# Changing a nanobody against a DUF861 protein

The target is a DUF861 domain-containing protein from Alphaproteobacteria, and the sequence used may be one domain of it. The site spans several strands, neighbouring loops and a short helical stretch.

Target sequence: MSTKPVIFSKPDVELSPSPITPQWIIEGKPNARNKILSQSEDQTACTIVWDCTGGKFNWYYDFDETVHFIEGSVTIEDGHSPARTLGPGDVIFFPAGSHAVWTVHGYIRKVAFCRKVLPAPIGTLIKGLRAVKHRLSPPKGEDSLMGAN

Starting nanobody, the first parent sequence: QVQLVESGGSLVQPGGSLRLSCAASGRTEWLYAMGWFRQAPGKEREFVAAIMIRSGFTNYADSAKGRFTLSRDNTKNTVYLQMNSLKPDDTAVYYCAAEKFSFGRPSIFEFDYWGQGTQVTVSS

Folding the sequences together gives this model.
Amino acid sequence: MSTKPVIFSKPDVELSPSPITPQWIIEGKPNARNKILSQSEDQTACTIVWDCTGGKFNWYYDFDETVHFIEGSVTIEDGHSPARTLGPGDVIFFPAGSHAVWTVHGYIRKVAFCRKVLPAPIGTLIKGLRAVKHRLSPPKGEDSLMGAN
Amino acid sequence: QVQLVESGGSLVQPGGSLRLSCAASGRTEWLYAMGWFRQAPGKEREFVAAIMIRSGFTNYADSAKGRFTLSRDNTKNTVYLQMNSLKPDDTAVYYCAAEKFSFGRPSIFEFDYWGQGTQVTVSS
Repeated sequence: MSTKPVIFSKPDVELSPSPITPQWIIEGKPNARNKILSQSEDQTACTIVWDCTGGKFNWYYDFDETVHFIEGSVTIEDGHSPARTLGPGDVIFFPAGSHAVWTVHGYIRKVAFCRKVLPAPIGTLIKGLRAVKHRLSPPKGEDSLMGAN
Repeated sequence: QVQLVESGGSLVQPGGSLRLSCAASGRTEWLYAMGWFRQAPGKEREFVAAIMIRSGFTNYADSAKGRFTLSRDNTKNTVYLQMNSLKPDDTAVYYCAAEKFSFGRPSIFEFDYWGQGTQVTVSS
């Protein structure tokens, strides 16, 4: 059994076009690009670099995304907190199911850590069968064990 | 592997209403979006409506706006198309479609899975 290699990546890699869906664009002609630097074997998580030219657009998040900005400037509005202008060194988290409006001031570049949110692990599903009392574990076979997926 | 099964297609009079359902099964936790297309005889298949699963962002074709409503049951892997004020021009086979999640994909609403279709007929 061999260990798996550590993956080294630089955030200054060449990026490929990743057009923003036209229905999300509010102003301008923002031109976005990305590159996946690494991805988990089960494809539930990735590290990605993304950049974009000036413009204003909506973004709808179907996965968790932690963003570390490394270049440029952007203003983010989510409808809950006052708008914030962010740049290099700032970190922001977008939970799955959220919506934000981005206003990119000329250019922005970020490294992001993305996670697909999946249902709870199979082991924790077994407990749902014990509405009676406190939960104990084991061997109740109702499981919707592996078959639940 | 995701399987999509449509239901609810039938014959209805002009001005009537109909609700289509699409149930998804298999690896549904990996779905990004679900939606509806339709194809009338002799015409190309056309987009009707689609919804992103987690965020709820919904897009409608111009022909559907104001008359059709797409919704999703949070407790099931099912989307519904409520069609009101039906016209003969809405006669078509309606197909459910679903898009698989993948990081870094450039565009939304590029569908990977298709159902078998359900016939909707609007005539007096």

Residues are numbered sequentially along each chain, without an antibody numbering scheme. All structures and binding outcomes here were computed, not measured.

Initially, the binder's CDR1 lay against target Gln43, Thr44, Leu118 and Pro119. CDR2 met target Trp24, Tyr60 and Asp62, while CDR3 reached target Thr21, Asn34 and a patch around Phe63.

## Round 1: Trp30Gly and Phe57Asn

Changing Trp30 to glycine and Phe57 to asparagine decreased predicted affinity sharply. Binder Trp30 had rested against target Gln43, Thr44 and Leu118, and binder Phe57 against target Trp24 and Tyr60. With both rings gone, the nanobody could not be placed reliably. Either loss might have been responsible.

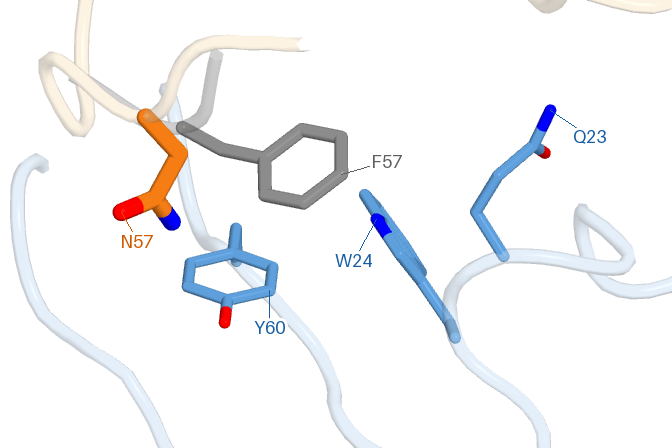
Phe57Asn overlaid on the parent's pose near target Gln23, Trp24 and Tyr60, with the old side chain gray, the new one orange and target residues blue. Dashes in these pictures mark polar contacts in a single prediction; the text follows the consensus of the predictions, so the two can differ.

## Round 2: Leu31Trp

With Leu31Trp in CDR1, the modelled interface deteriorated badly, leaving no dependable pose. The leucine had only grazed target Lys116, so lost contacts explain little. Tryptophan may have been too bulky for the loop.

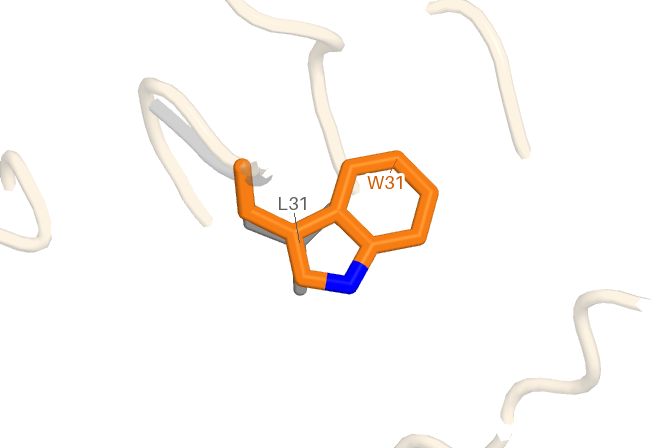
Leu31Trp, with no target residue close enough to draw.

## Round 3: Phe103Tyr and Ile108Phe

Two CDR3 changes, Phe103Tyr and Ile108Phe, brought a large decrease in predicted affinity and an uncertain pose. Binder Phe103 had nestled among target Thr44, Ala45, Cys46, Phe63, Cys114 and Arg115, while binder Ile108 touched target Thr21. Both side chains grew, and this round could not separate their effects.

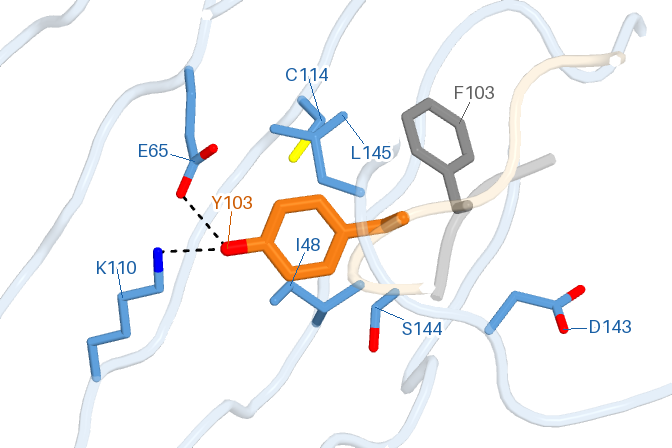
Phe103Tyr, with target residues including Ile48, Glu65, Lys110 and Cys114.

## Round 4: Phe103Ala

Phe103Ala alone made the modelled interface deteriorate severely, and no convincing pose emerged. Alanine's methyl group probably left unfilled the largely nonpolar patch around target Cys46, Phe63 and Cys114.

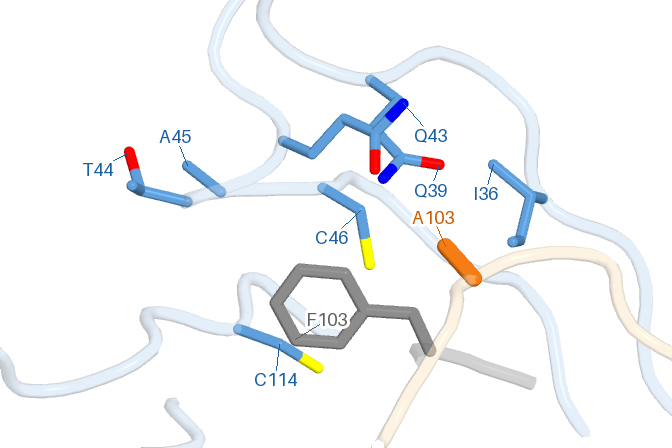
Phe103Ala overlaid on the parent's pose, with target residues including Thr44, Ala45, Cys46 and Cys114.

## Round 5: Glu29Phe and Ile53Leu

Predicted affinity decreased with Glu29Phe and Ile53Leu. In CDR1, the new phenylalanine kept glutamate's contacts with target Leu118 and Pro119 and added Lys116, but binder Trp30 lost Leu118. In CDR2, Leu53 lacked isoleucine's backbone hydrogen bond to target Asp62. These losses may have outweighed the added packing.

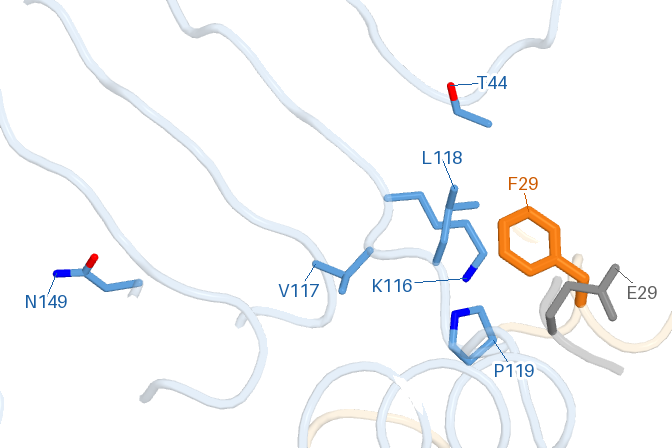
Glu29Phe, with target residues including Lys116, Leu118 and Pro119.

## Round 6: Phe57Tyr

The modelled interface improved with Phe57Tyr, which entered the parent sequence. Tyrosine preserved the aromatic packing against target Trp24 and Tyr60. Elsewhere, binder Gly104 gained a backbone hydrogen bond to target Ser18 and binder Pro106 met target Trp59, while binder Ile108 left target Thr21. The new hydroxyl had no evident partner, so the benefit may have been indirect.

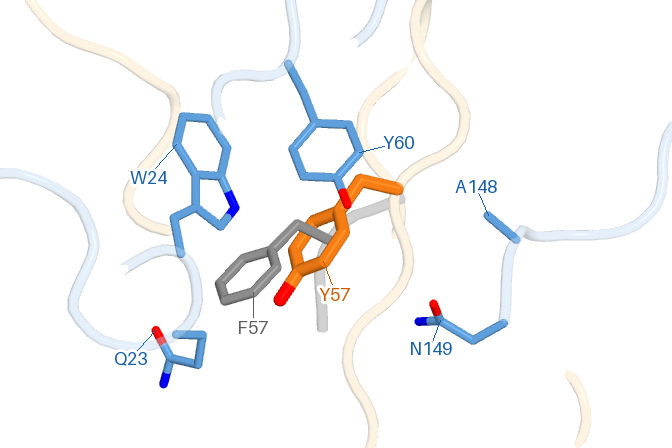
Phe57Tyr, with target residues including Gln23, Trp24 and Tyr60.

## Round 7: Phe103Tyr

Made alone in the new parent sequence, Phe103Tyr decreased predicted affinity steeply, and the pose became unreliable. The phenylalanine had sat among target Thr44, Ala45, Cys46, Phe63 and Cys114. One hydroxyl was enough to upset this, perhaps because the patch offered it neither room nor a hydrogen-bonding partner.

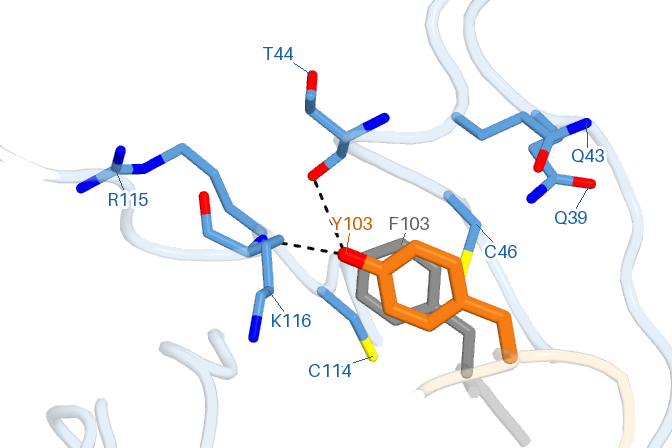
Phe103Tyr, with target residues including Thr44, Cys46, Cys114 and Arg115.

## Round 8: Tyr57Asn

After Tyr57Asn, the modelled interface deteriorated drastically, with no trustworthy placement. Phenylalanine and tyrosine had both lain against target Trp24 and Tyr60, suggesting that this surface needed a ring that small, polar asparagine could not replace.

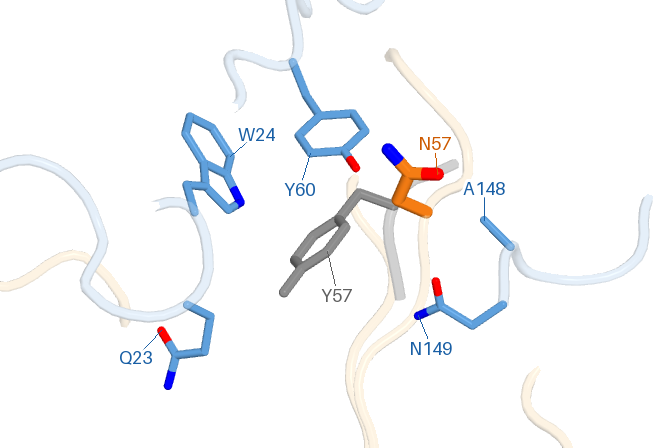
Tyr57Asn overlaid on the parent's pose, with target residues including Trp24 and Tyr60.

## Round 9: Arg54Val

Arg54Val in CDR2 increased predicted affinity and was carried forward. Valine retained arginine's packing and backbone hydrogen bond with target Asp62 and also reached target Ala96. The pose shifted, and the contacts with target Ser18 and Trp59 disappeared. Arginine had formed no salt bridge, so a compact nonpolar side chain plausibly fitted better beside the alanine.

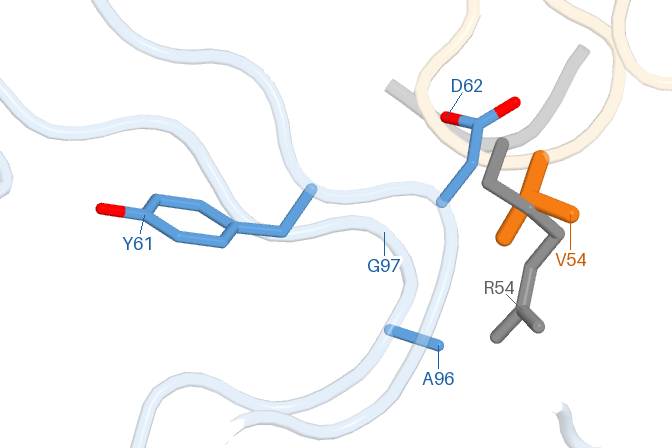
Arg54Val, with target Tyr61, Asp62, Ala96 and Gly97.

## Round 10: Gly104Thr and Ser107Gly

Together, Gly104Thr and Ser107Gly improved the modelled interface, and both joined the parent sequence. Binder position 104 exchanged a backbone hydrogen bond to target Asn34 for packing against Ile36, which suits threonine's methyl group. Gly107 kept serine's backbone bond to target Thr21. Binder Pro106 settled against target Trp24 and Trp59, while binder Ser55 lost target Tyr60. CDR3 may have seated better, though neither change could be credited alone.

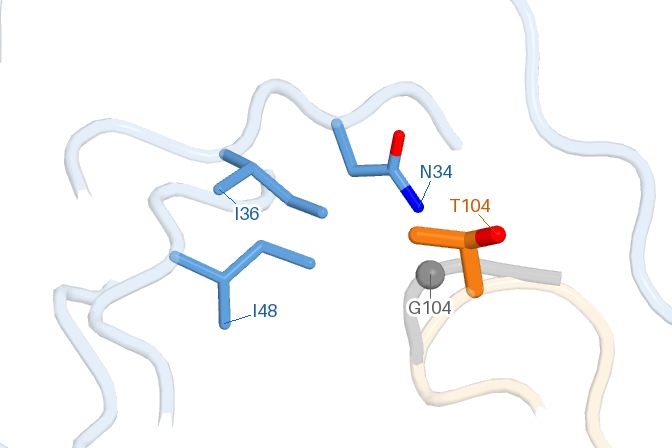
Gly104Thr, with target Asn34, Ile36 and Ile48.

## Round 11: Glu29Phe and Ile108Asp

Pairing Glu29Phe with Ile108Asp decreased predicted affinity. Binder position 29 kept its backbone hydrogen bond to target Lys116, a feature of the current parent, and added packing there. Binder Thr104 also gained target Asn34. However, Asp108 only skimmed target Thr21, which isoleucine had again been resting against. Losing that nonpolar contact, or glutamate's charge near the lysine, could have been the cost.

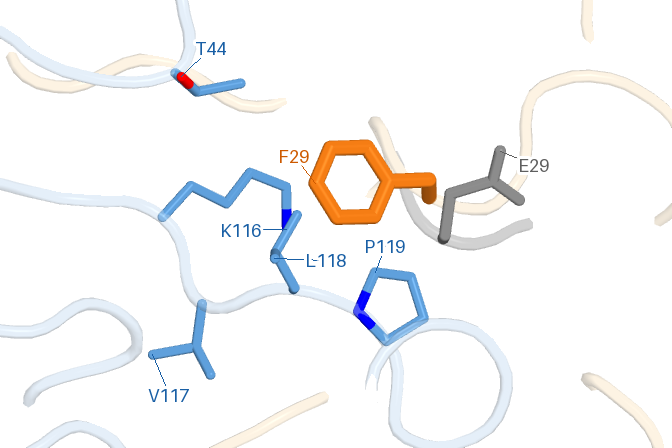
Glu29Phe, with target Thr44, Lys116, Val117, Leu118 and Pro119.

## Round 12: Ser102Thr

Ser102Thr left predicted affinity essentially unchanged and was not kept. Both CDR3 side chains merely brushed target Phe63, so the extra methyl group apparently had little to engage.

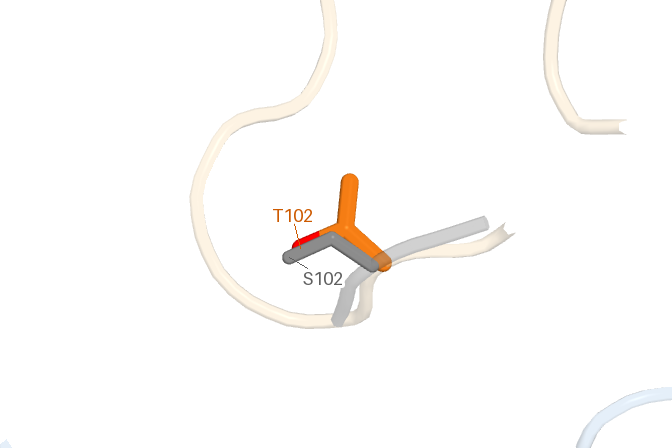
Ser102Thr, with no target residue near enough to show.

## Round 13: Phe101Arg

The change Phe101Arg caused a large deterioration of the modelled interface. The CDR3 phenylalanine had lain against target Phe63 and Lys116, whereas arginine hardly reached Phe63. Binder Ser55 regained target Tyr60, but the Glu29 bond to target Lys116 and the Ile108 contact with target Thr21 vanished. Removing a ring and placing positive charge near a lysine probably both hurt.

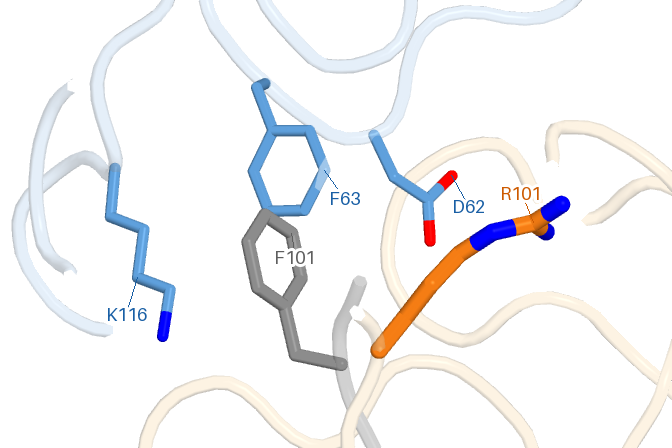
Phe101Arg, with target Asp62, Phe63 and Lys116.

## Round 14: Asn59Asp

Predicted affinity held about steady with Asn59Asp, and the parent sequence stayed. Both versions of this CDR2 residue made only marginal contact with target Gln23, likely too little for the charge to matter.

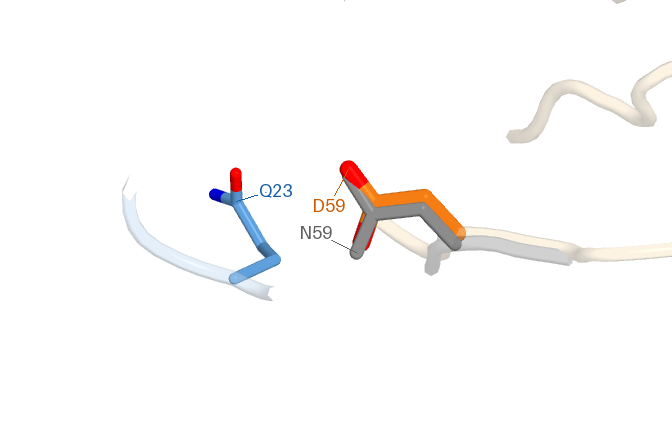
Asn59Asp, with target Gln23.

## Round 15: Glu29Phe and Met52Lys

When Glu29Phe was combined with Met52Lys, the modelled interface deteriorated. Binder Phe29 gained packing with target Thr44 and Lys116 but lost Leu118. Binder Met52 had spanned target Trp24, Tyr60 and Asp62, while lysine touched only Asp62. Binder Ile53 and Val54 also lost their backbone bonds to that aspartate, and Ile108 left target Thr21. Lysine may have unsettled CDR2, although the two changes were not separated.

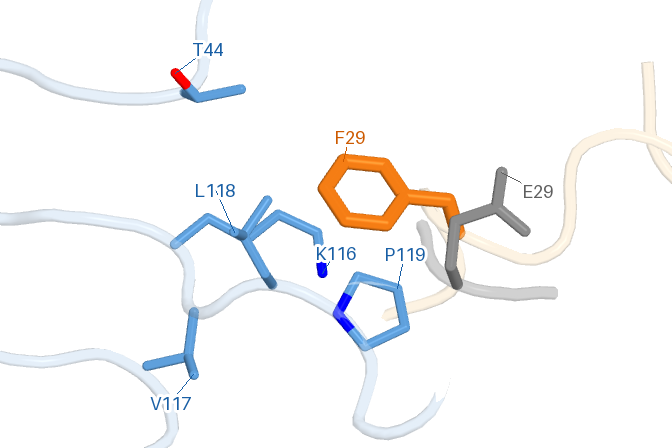
Glu29Phe, with target residues including Thr44, Lys116 and Pro119.

## Round 16: Pro106Asp

Pro106Asp made little difference to predicted affinity and was not adopted. Aspartate kept proline's contact with target Trp59 and lost Trp24, but hydrogen bonded to Ser18 and, backbone to backbone, to Thr21. Binder Gly107 lost its own Thr21 bond, while binder Phe103 and Ile108 gained target Lys116 and Pro19, respectively. Gains and losses seemed to cancel.

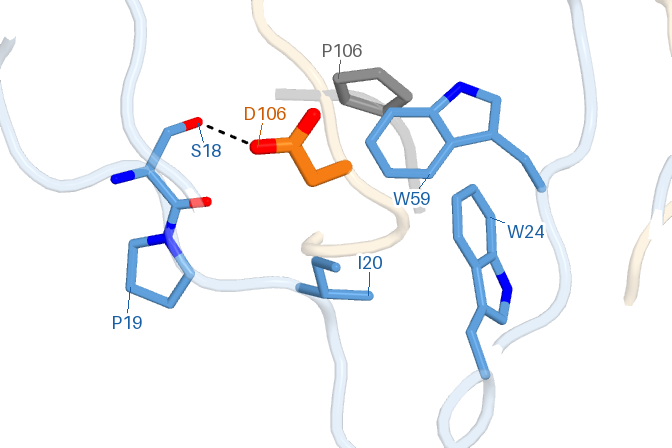
Pro106Asp, with target Ser18, Pro19, Ile20, Trp24 and Trp59.

## The final design

The best design came from round 10 and carried Arg54Val, Phe57Tyr, Gly104Thr and Ser107Gly. Its interface was modelled with confidence, and its predicted affinity was far above the starting nanobody's.

Final sequence: QVQLVESGGSLVQPGGSLRLSCAASGRTEWLYAMGWFRQAPGKEREFVAAIMIVSGYTNYADSAKGRFTLSRDNTKNTVYLQMNSLKPDDTAVYYCAAEKFSFTRPGIFEFDYWGQGTQVTVSS

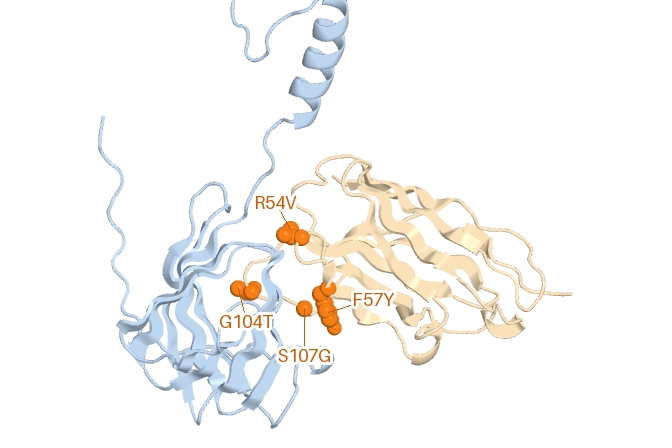
The final complex, with the target pale blue, the binder pale orange and the changed side chains as orange spheres.

## What this target wants

The predictions favored aromatic anchors: binder Phe103 among target Cys46, Phe63 and Cys114, binder Phe101 against target Phe63 and Lys116, and binder Tyr57 against target Trp24 and Tyr60. They also favored a CDR2 that hydrogen bonded to target Asp62 through positions 53 to 55, with compact valine at 54, and the CDR3 pairing of Thr104 with Gly107.

Binder positions 59, 102 and 106 tolerated the changes tried. The predictions argued against alanine or tyrosine at 103, arginine at 101, asparagine at 57 and tryptophan at 31. Keeping binder Glu29, Trp30, Met52, Ile53 and Ile108 looked prudent too, though each was changed only alongside another residue.